# Side-chain replacements in a minibinder for a DEK-C domain-containing protein

A phenylalanine projects from a strand of the target, a DEK-C domain-containing protein from flowering plants (Magnoliopsida), and meets two helices of a 65-residue minibinder. The rest of the site includes neighboring strands and loops and a helical region with both charged and nonpolar patches. All structures here are computed, and each change in binding is a model's estimate of interface quality, not a measurement.

Target sequence: MDSETSNGIEETVLDILKTSNLEEVSEQKIRRMASEKLGLDLSEPTRKKFVRQVVEKFLAEEQAKREANAADEVKEEEEDDENDEEEEDGKVKSSGDKEYDDEGDLIVCRLSQKRRVTVTDFRGKTLVSIREYYSKEGKELPTSKGISLTAEQWATFKKNIPGVEQAIKKMESKA

Starting binder sequence: SDYFKSLPLKEQAEILFLEAIENGYSAKQKKILFEDFAEKAGIPVSEYIEQKEYFIRKGFIPPDQ

In silico complex, binder last:
Amino acid sequence: MDSETSNGIEETVLDILKTSNLEEVSEQKIRRMASEKLGLDLSEPTRKKFVRQVVEKFLAEEQAKREANAADEVKEEEEDDENDEEEEDGKVKSSGDKEYDDEGDLIVCRLSQKRRVTVTDFRGKTLVSIREYYSKEGKELPTSKGISLTAEQWATFKKNIPGVEQAIKKMESKA
Amino acid sequence: SDYFKSLPLKEQAEILFLEAIENGYSAKQKKILFEDFAEKAGIPVSEYIEQKEYFIRKGFIPPDQ
């Protein structure tokens, strides 16, 4: 897509975004409005992707502005460091390994400097994650390098760990 | 179905992600699933970005480039 076309799309989409109620308008509607103004087919995959990028960039910038302006509106948040107080259970009190990430998910172990095994509850389902993390601005965030498993998928993997160990032993004895 | 569509859009997306995890989707496949859902559901752009950020923090879809 040439730069003259992309600049025209970007300018038009930004104008629409600035005059629309962002809590009611969808990206598809924005593409339809921009398509009418430009006389271009914006459903074409490259152009559709470009519009999405413009929309996402605009919204990220608007969110940053709102956070800066809300710096003095301090209500908040109940401190959830309250403790844990009452519950407990099932959980073994082996000391020293209760570590949680920034989202509150249990870090069961670290496989390397960046790779972790975590366990979380998601919509009432237990998920086991084996995933790479990175640091940004004092926060530790997941990457796309990893996998999430349901408890059932984990159970299948666990059942087959002896086979994995046997295969490893054979490969190491041949190398 | 009418029940699924009666749920808040975030809950609809969460159900789709859980099914994708159960079916072994990659992070790229889950991103495509989410984008397709957002398009078909007509999700407002402000809600789309909030949900996208939430699912990135869950590790379900990749962060932006």

Each variant is built on the reference, the best design so far, which at first is the starting binder. Replacements are always in the binder.

## The basic patch and the strand face

Variant 1 combines E39->W and G42->Y. Binder E39, in helix 3, forms salt bridges with target R31 and K48, while G42 in the following loop grazes target S26. Predicted affinity is far lower. The model cannot place this binder reliably, so its contacts are unknown. Lost charge pairing and the crowding of two large rings are both plausible causes.

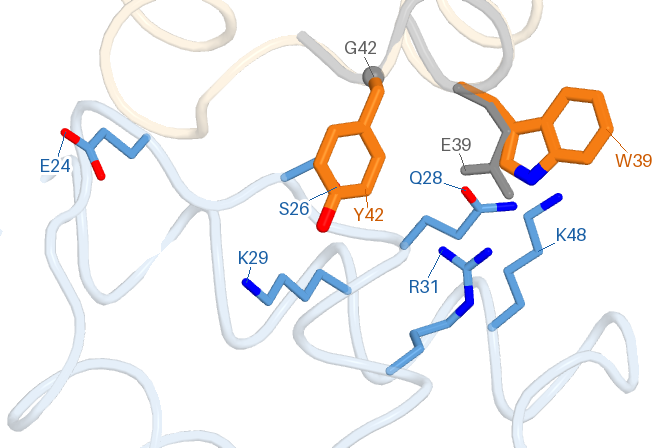
E39->W and G42->Y are overlaid on the earlier pose near target S26, R31 and K48, with old side chains gray, new ones orange and target residues blue. Throughout, dashed lines are the polar contacts of just the one model drawn; a bond that most other predictions lack is treated as absent in the text.

Variant 2 carries E14->F, L18->Y and E35->D. In helix 2, binder E14 and L18 rest on the target's projecting F122, with E14 also pairing with target R123 and L18 touching target K125. Binder E35 pairs with target R52. The result is a large predicted loss. D35 keeps its salt bridge, F14 lies against target F122 and K125, and Y18 leaves F122 for target K125, L127 and T150. Neither position 14 nor binder I15 now holds target R123, which suggests that the rings unsettle helix 2.

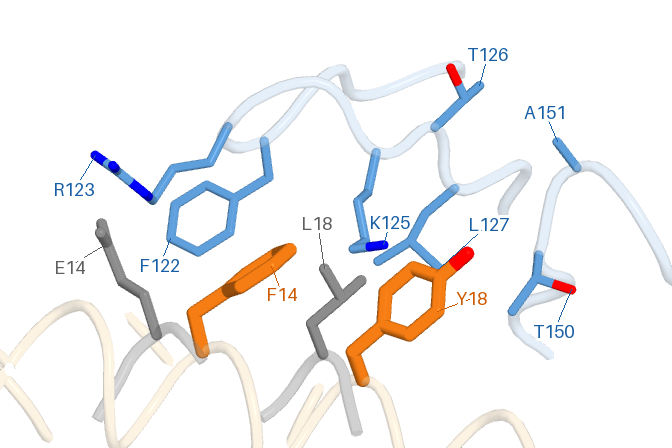
L18->Y and E14->F are shown with target F122, R123, K125, L127 and T150.

## The target's helices and the rim of the site

Variant 3 makes I49->F in helix 4, where the isoleucine leans on target L59. Predicted affinity is essentially unchanged, and the replacement is not kept. The ring touches target L59 and A60, so there seems to be room for a larger nonpolar group, though no clear reward.

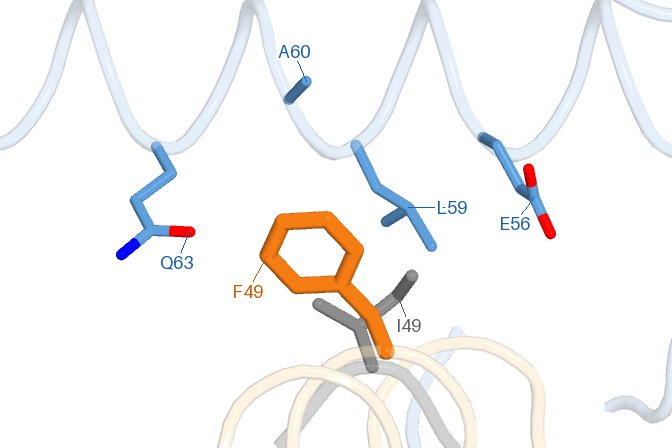
I49->F appears beside target E56, L59, A60 and Q63.

In variant 4, E39->Q neutralizes the side chain that bridges target R31 and K48 and sits near the acidic target E27. Predicted affinity decreases. Q39 retains only a hydrogen bond to target K48, and binder Y48 loses its hold on target E56. Glutamine is about the size of glutamate, so the attraction to the basic pair probably outweighs any repulsion from E27.

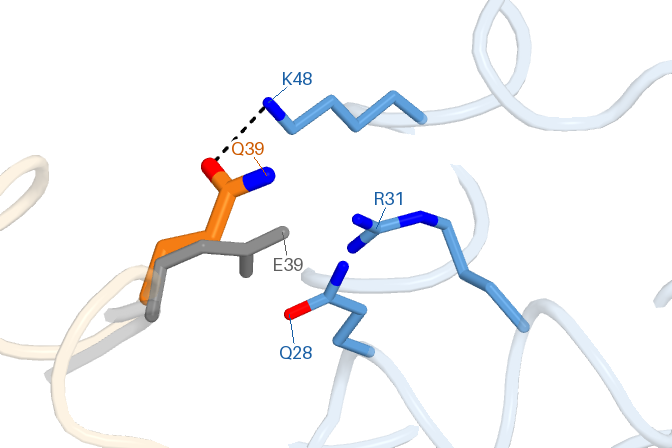
E39->Q is drawn with target Q28, R31 and K48.

Variant 5 joins V45->Y, I49->D and F55->L. Binder V45 nestles among target L22, V25, S26, E27, V55 and L59, with a backbone hydrogen bond to V25. Binder I49 touches target L59, and binder F55 touches target F122. The set is predicted to diminish binding sharply, and no dependable bound arrangement emerges. Tyrosine may overfill the valine's pocket, and aspartate puts charge against a leucine, but the three effects cannot be separated.

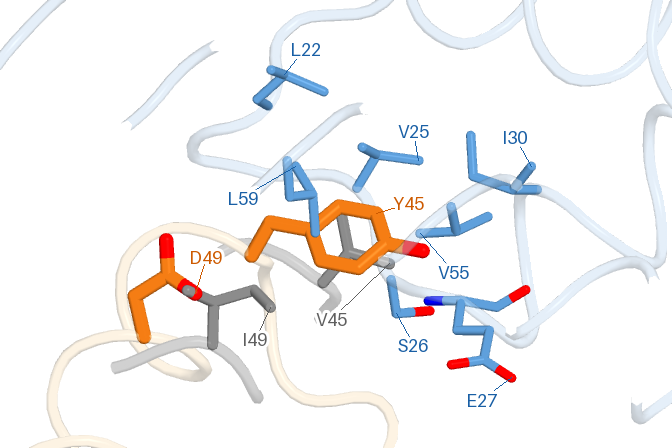
V45->Y and I49->D are shown among target L22, V25, V55 and L59.

Variant 6 pairs Y48->R with G59->H. Binder Y48 lies against target E56 and hydrogen-bonds to it, while the backbone of G59 bonds to target R131. Predicted affinity falls steeply. R48 pairs with target E27 instead and comes close to the positive target R52. H59 bonds to target S129 and touches R131 and P142. These contacts apparently fail to make up for the original hydrogen bonds.

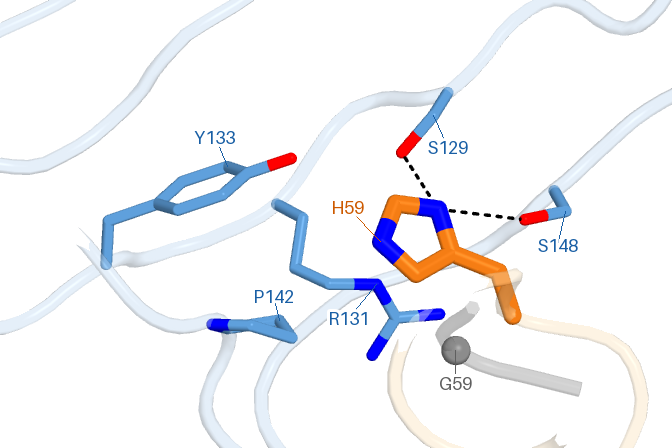
G59->H is seen near target S129, R131 and P142.

Variant 7 introduces A27->E, K52->E and R57->A. Binder A27 skims target S144, and binder K52 and R57 form salt bridges with target E56 and E103, respectively. Together the replacements are predicted to be very harmful. Both bridges vanish, as does the one from binder E35 to target R52, and the new glutamate at 27 makes only glancing contact. Poorer charge matching is the likely cause.

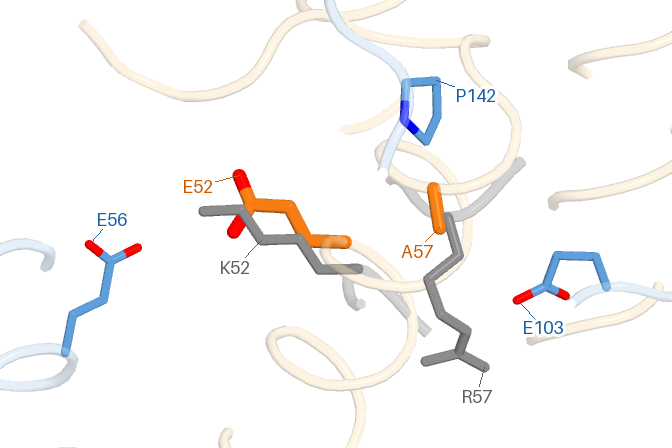
R57->A and K52->E are drawn with target E56, E103 and P142.

## The start of helix 4 and the target loop

Variant 8 consists of I43->M and S46->K. Binder I43 only brushes target V25, S26 and E27. Binder S46 touches target L22 and E23, bonding to the L22 backbone through both its own backbone and its hydroxyl. Predicted affinity increases, and this becomes the reference. K46 keeps the backbone bond and adds a salt bridge to target E23, despite the nearby target R66, while M43 remains peripheral. Binder F17 also comes onto target F122. The new bridge may help, but neither replacement is tested alone.

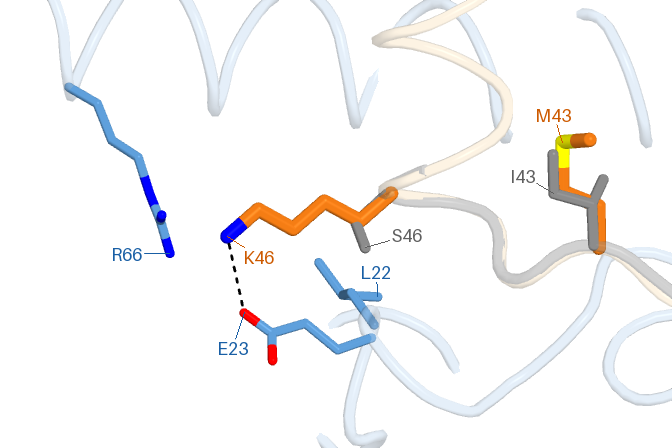
S46->K and I43->M appear with target L22, E23 and R66.

Variant 9 applies V45->T, K46->Y and P62->D. Binder V45 fills its largely nonpolar pocket, K46 pairs with target E23, and P62 rests on target S144. Predicted affinity is lower. T45 hydrogen-bonds to the backbone of target L22 and V25 but no longer packs against L22, E27 or V55. Y46 gives up the salt bridge and D62 bonds to target S144, while binder R57 and K58 lose their bridges to target E103 and D105. Looser packing and lost charge pairs may both contribute.

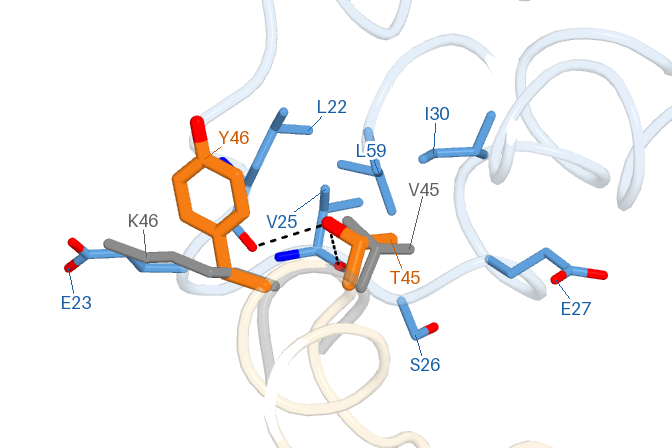
V45->T and K46->Y are shown against target L22, E23, V25 and L59.

Variant 10 makes A27->S, at the edge of target S144, and K46->F, which replaces the partner of target E23. The pair is predicted to be harmless but no better, so the reference stands. S27 stays marginal, while F46 keeps the backbone bond and lies against target L22, Q63 and R66. The E23 bridge thus seems dispensable when other packing takes its place.

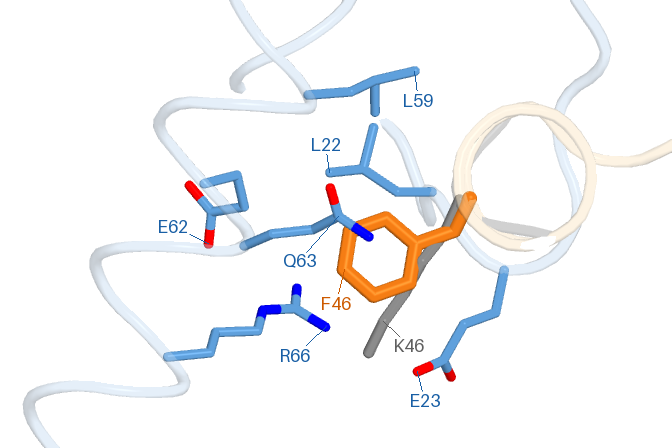
K46->F is drawn beside target L22, E23, Q63 and R66.

## Charged partners across the interface

Variant 11 couples E22->L with E39->Q. In the reference, binder E22 pairs with target K125, touches T150 and has a backbone hydrogen bond with Q153. Binder E39 bridges target R31 and K48. A predicted loss follows. Binder L22 keeps only the T150 contact, and Q39 hydrogen-bonds to target R52. Since E39->Q is unfavorable alone, the leucine's share is uncertain.

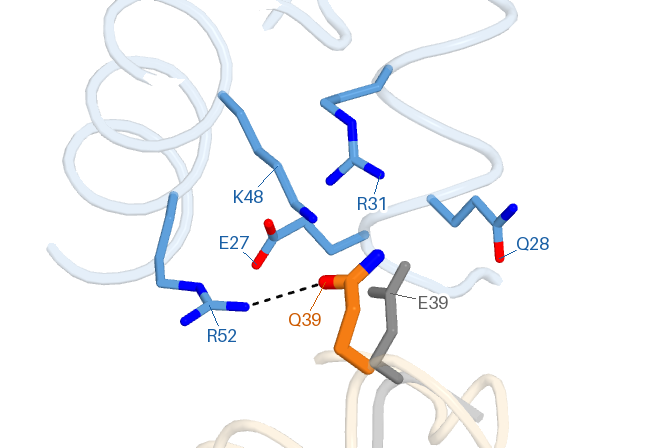
E39->Q appears among target E27, R31, K48 and R52.

Variant 12 brings together I15->D, E35->W and G59->D. Binder I15 rests on target R123, E35 pairs with target R52, and the G59 backbone bonds to target R131. The combination is predicted to diminish binding. D15 and D59 form salt bridges with those same arginines, whereas W35 merely lies against R52. The lost bridge at 35 or backbone bond at 59 may cost more than the new pairs return, since exposed salt bridges must compete with water.

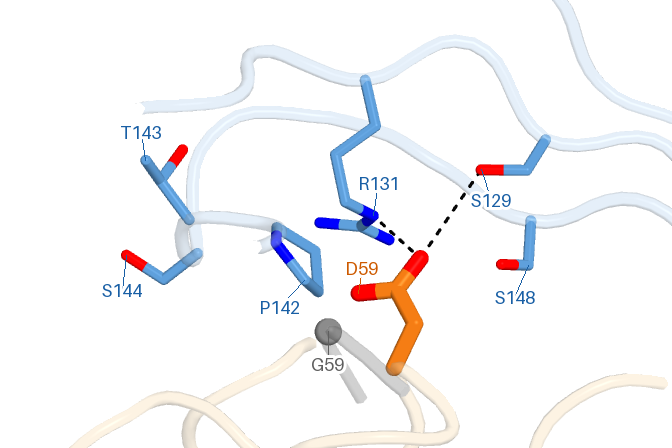
G59->D is shown with target S129, R131 and P142.

Variant 13 has the single replacement E39->D, shortening the acid that pairs with target R31 and K48. Predicted affinity is higher, and D39 is carried into the new reference. Both bridges persist, and a backbone hydrogen bond with target Q28 appears. The shorter side chain may let helix 3 settle closer while preserving the charge.

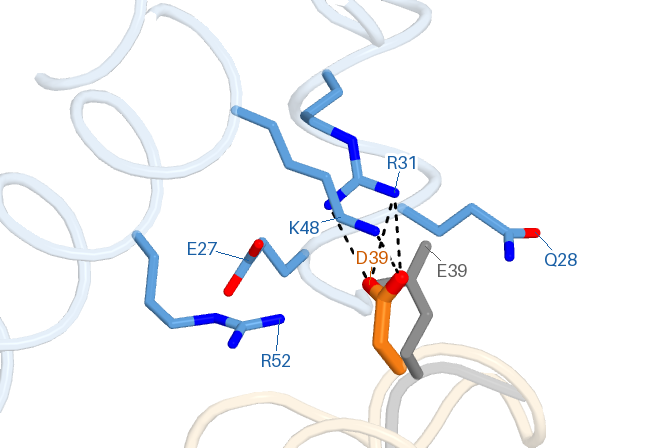
E39->D is seen with target Q28, R31 and K48.

Variant 14 combines D39->E, P44->S and K46->S. Binder D39 engages target Q28, R31 and K48, P44 sits on target E23 and E24, and K46 pairs with E23. Predicted affinity decreases greatly. E39 bridges target R31, K48 and R52 but lacks the Q28 bond. Both serines hydrogen-bond to target E23, and binder V45 loses its packing against target V25. Besides undoing two retained replacements, the variant removes a proline that may brace the entry to helix 4.

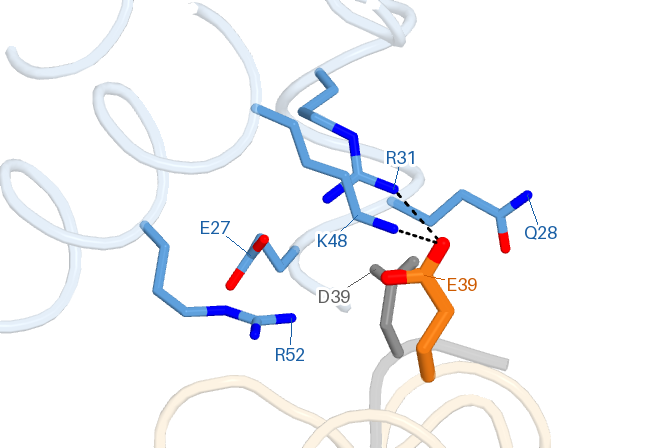
D39->E is drawn near target Q28, R31, K48 and R52.

## Nonpolar contacts of helices 2 and 4

Variant 15 makes I21->F, where the isoleucine touches target F122 and L127. Predicted affinity holds about level, and the reference is retained. F21 keeps both contacts, reaches target S148 and gains a backbone hydrogen bond with target Q153. The contacts do not explain why no benefit follows.

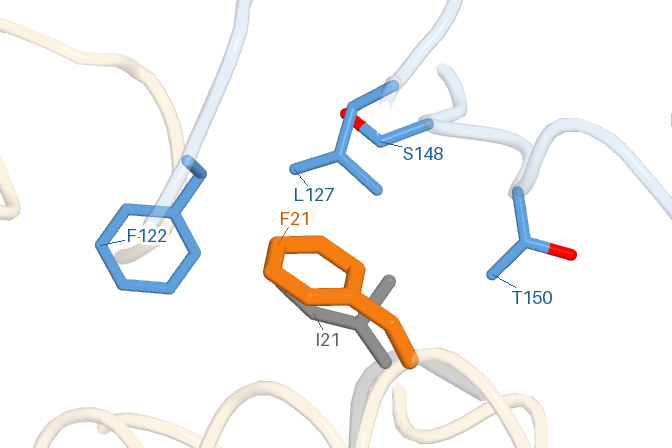
I21->F appears with target F122, L127, S148 and T150.

Variant 16 carries F17->I, I49->F and P62->A. Binder F17 touches target F122, I49 lies on target E56 and L59, and P62 rests on target S144. The set is predicted to boost binding and becomes the reference. F49 spreads over target L59, A60 and Q63, while I17 has no lasting target contact. A62 eases away from target S144 as binder A27 settles against it. Because I49->F alone is neutral in the starting binder, the gain may depend on the other replacements or on the combination.

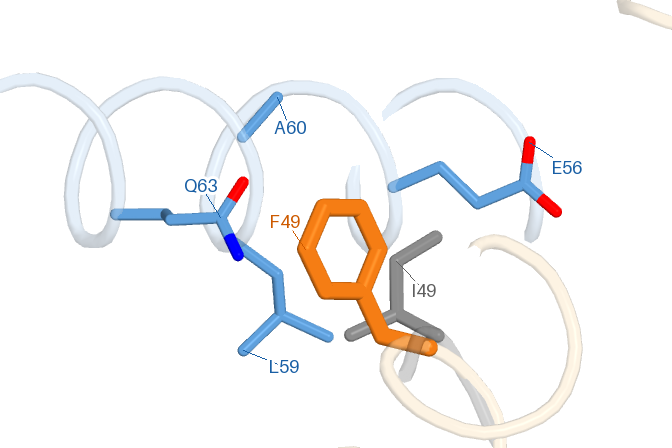
I49->F is shown against target E56, L59, A60 and Q63.

## The whole interface

Variant 16 is the best of the series, with far higher predicted affinity than the start. It carries F17->I, E39->D, I43->M, S46->K, I49->F and P62->A.

Final binder sequence: SDYFKSLPLKEQAEILILEAIENGYSAKQKKILFEDFADKAGMPVKEYFEQKEYFIRKGFIAPDQ

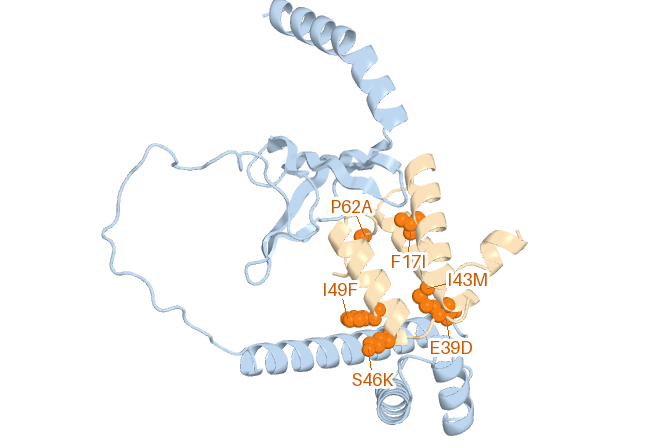
The final complex shows the target in pale blue, the binder in pale orange and side chains that differ from the start as orange spheres.

On the target's helical region, the predictions favor an acid at binder position 39 facing target R31 and K48, with aspartate ahead of glutamate and glutamine behind it. This is the clearest preference, because single replacements support it. Combined replacements point to a compact nonpolar residue such as valine at 45, with proline before it and lysine or phenylalanine after it. Either isoleucine or phenylalanine at 49 covers target L59.

On the strand face, the favored designs cover target F122 and L127 with nonpolar side chains at binder positions 18, 21, 55 and 60. Around these patches, binder E14 and E35 meet target R123 and R52, binder Y48 and K52 hold target E56, and binder R57 and K58 pair with target E103 and D105.

The predictions disfavor variants that remove or reverse these charges, put aromatic bulk at 14, 18, 39, 42 or 45, or replace the glycine at 59, although each of these warnings comes from replacements made in groups. Added contacts alone do not reliably raise predicted affinity, especially when existing ones are given up.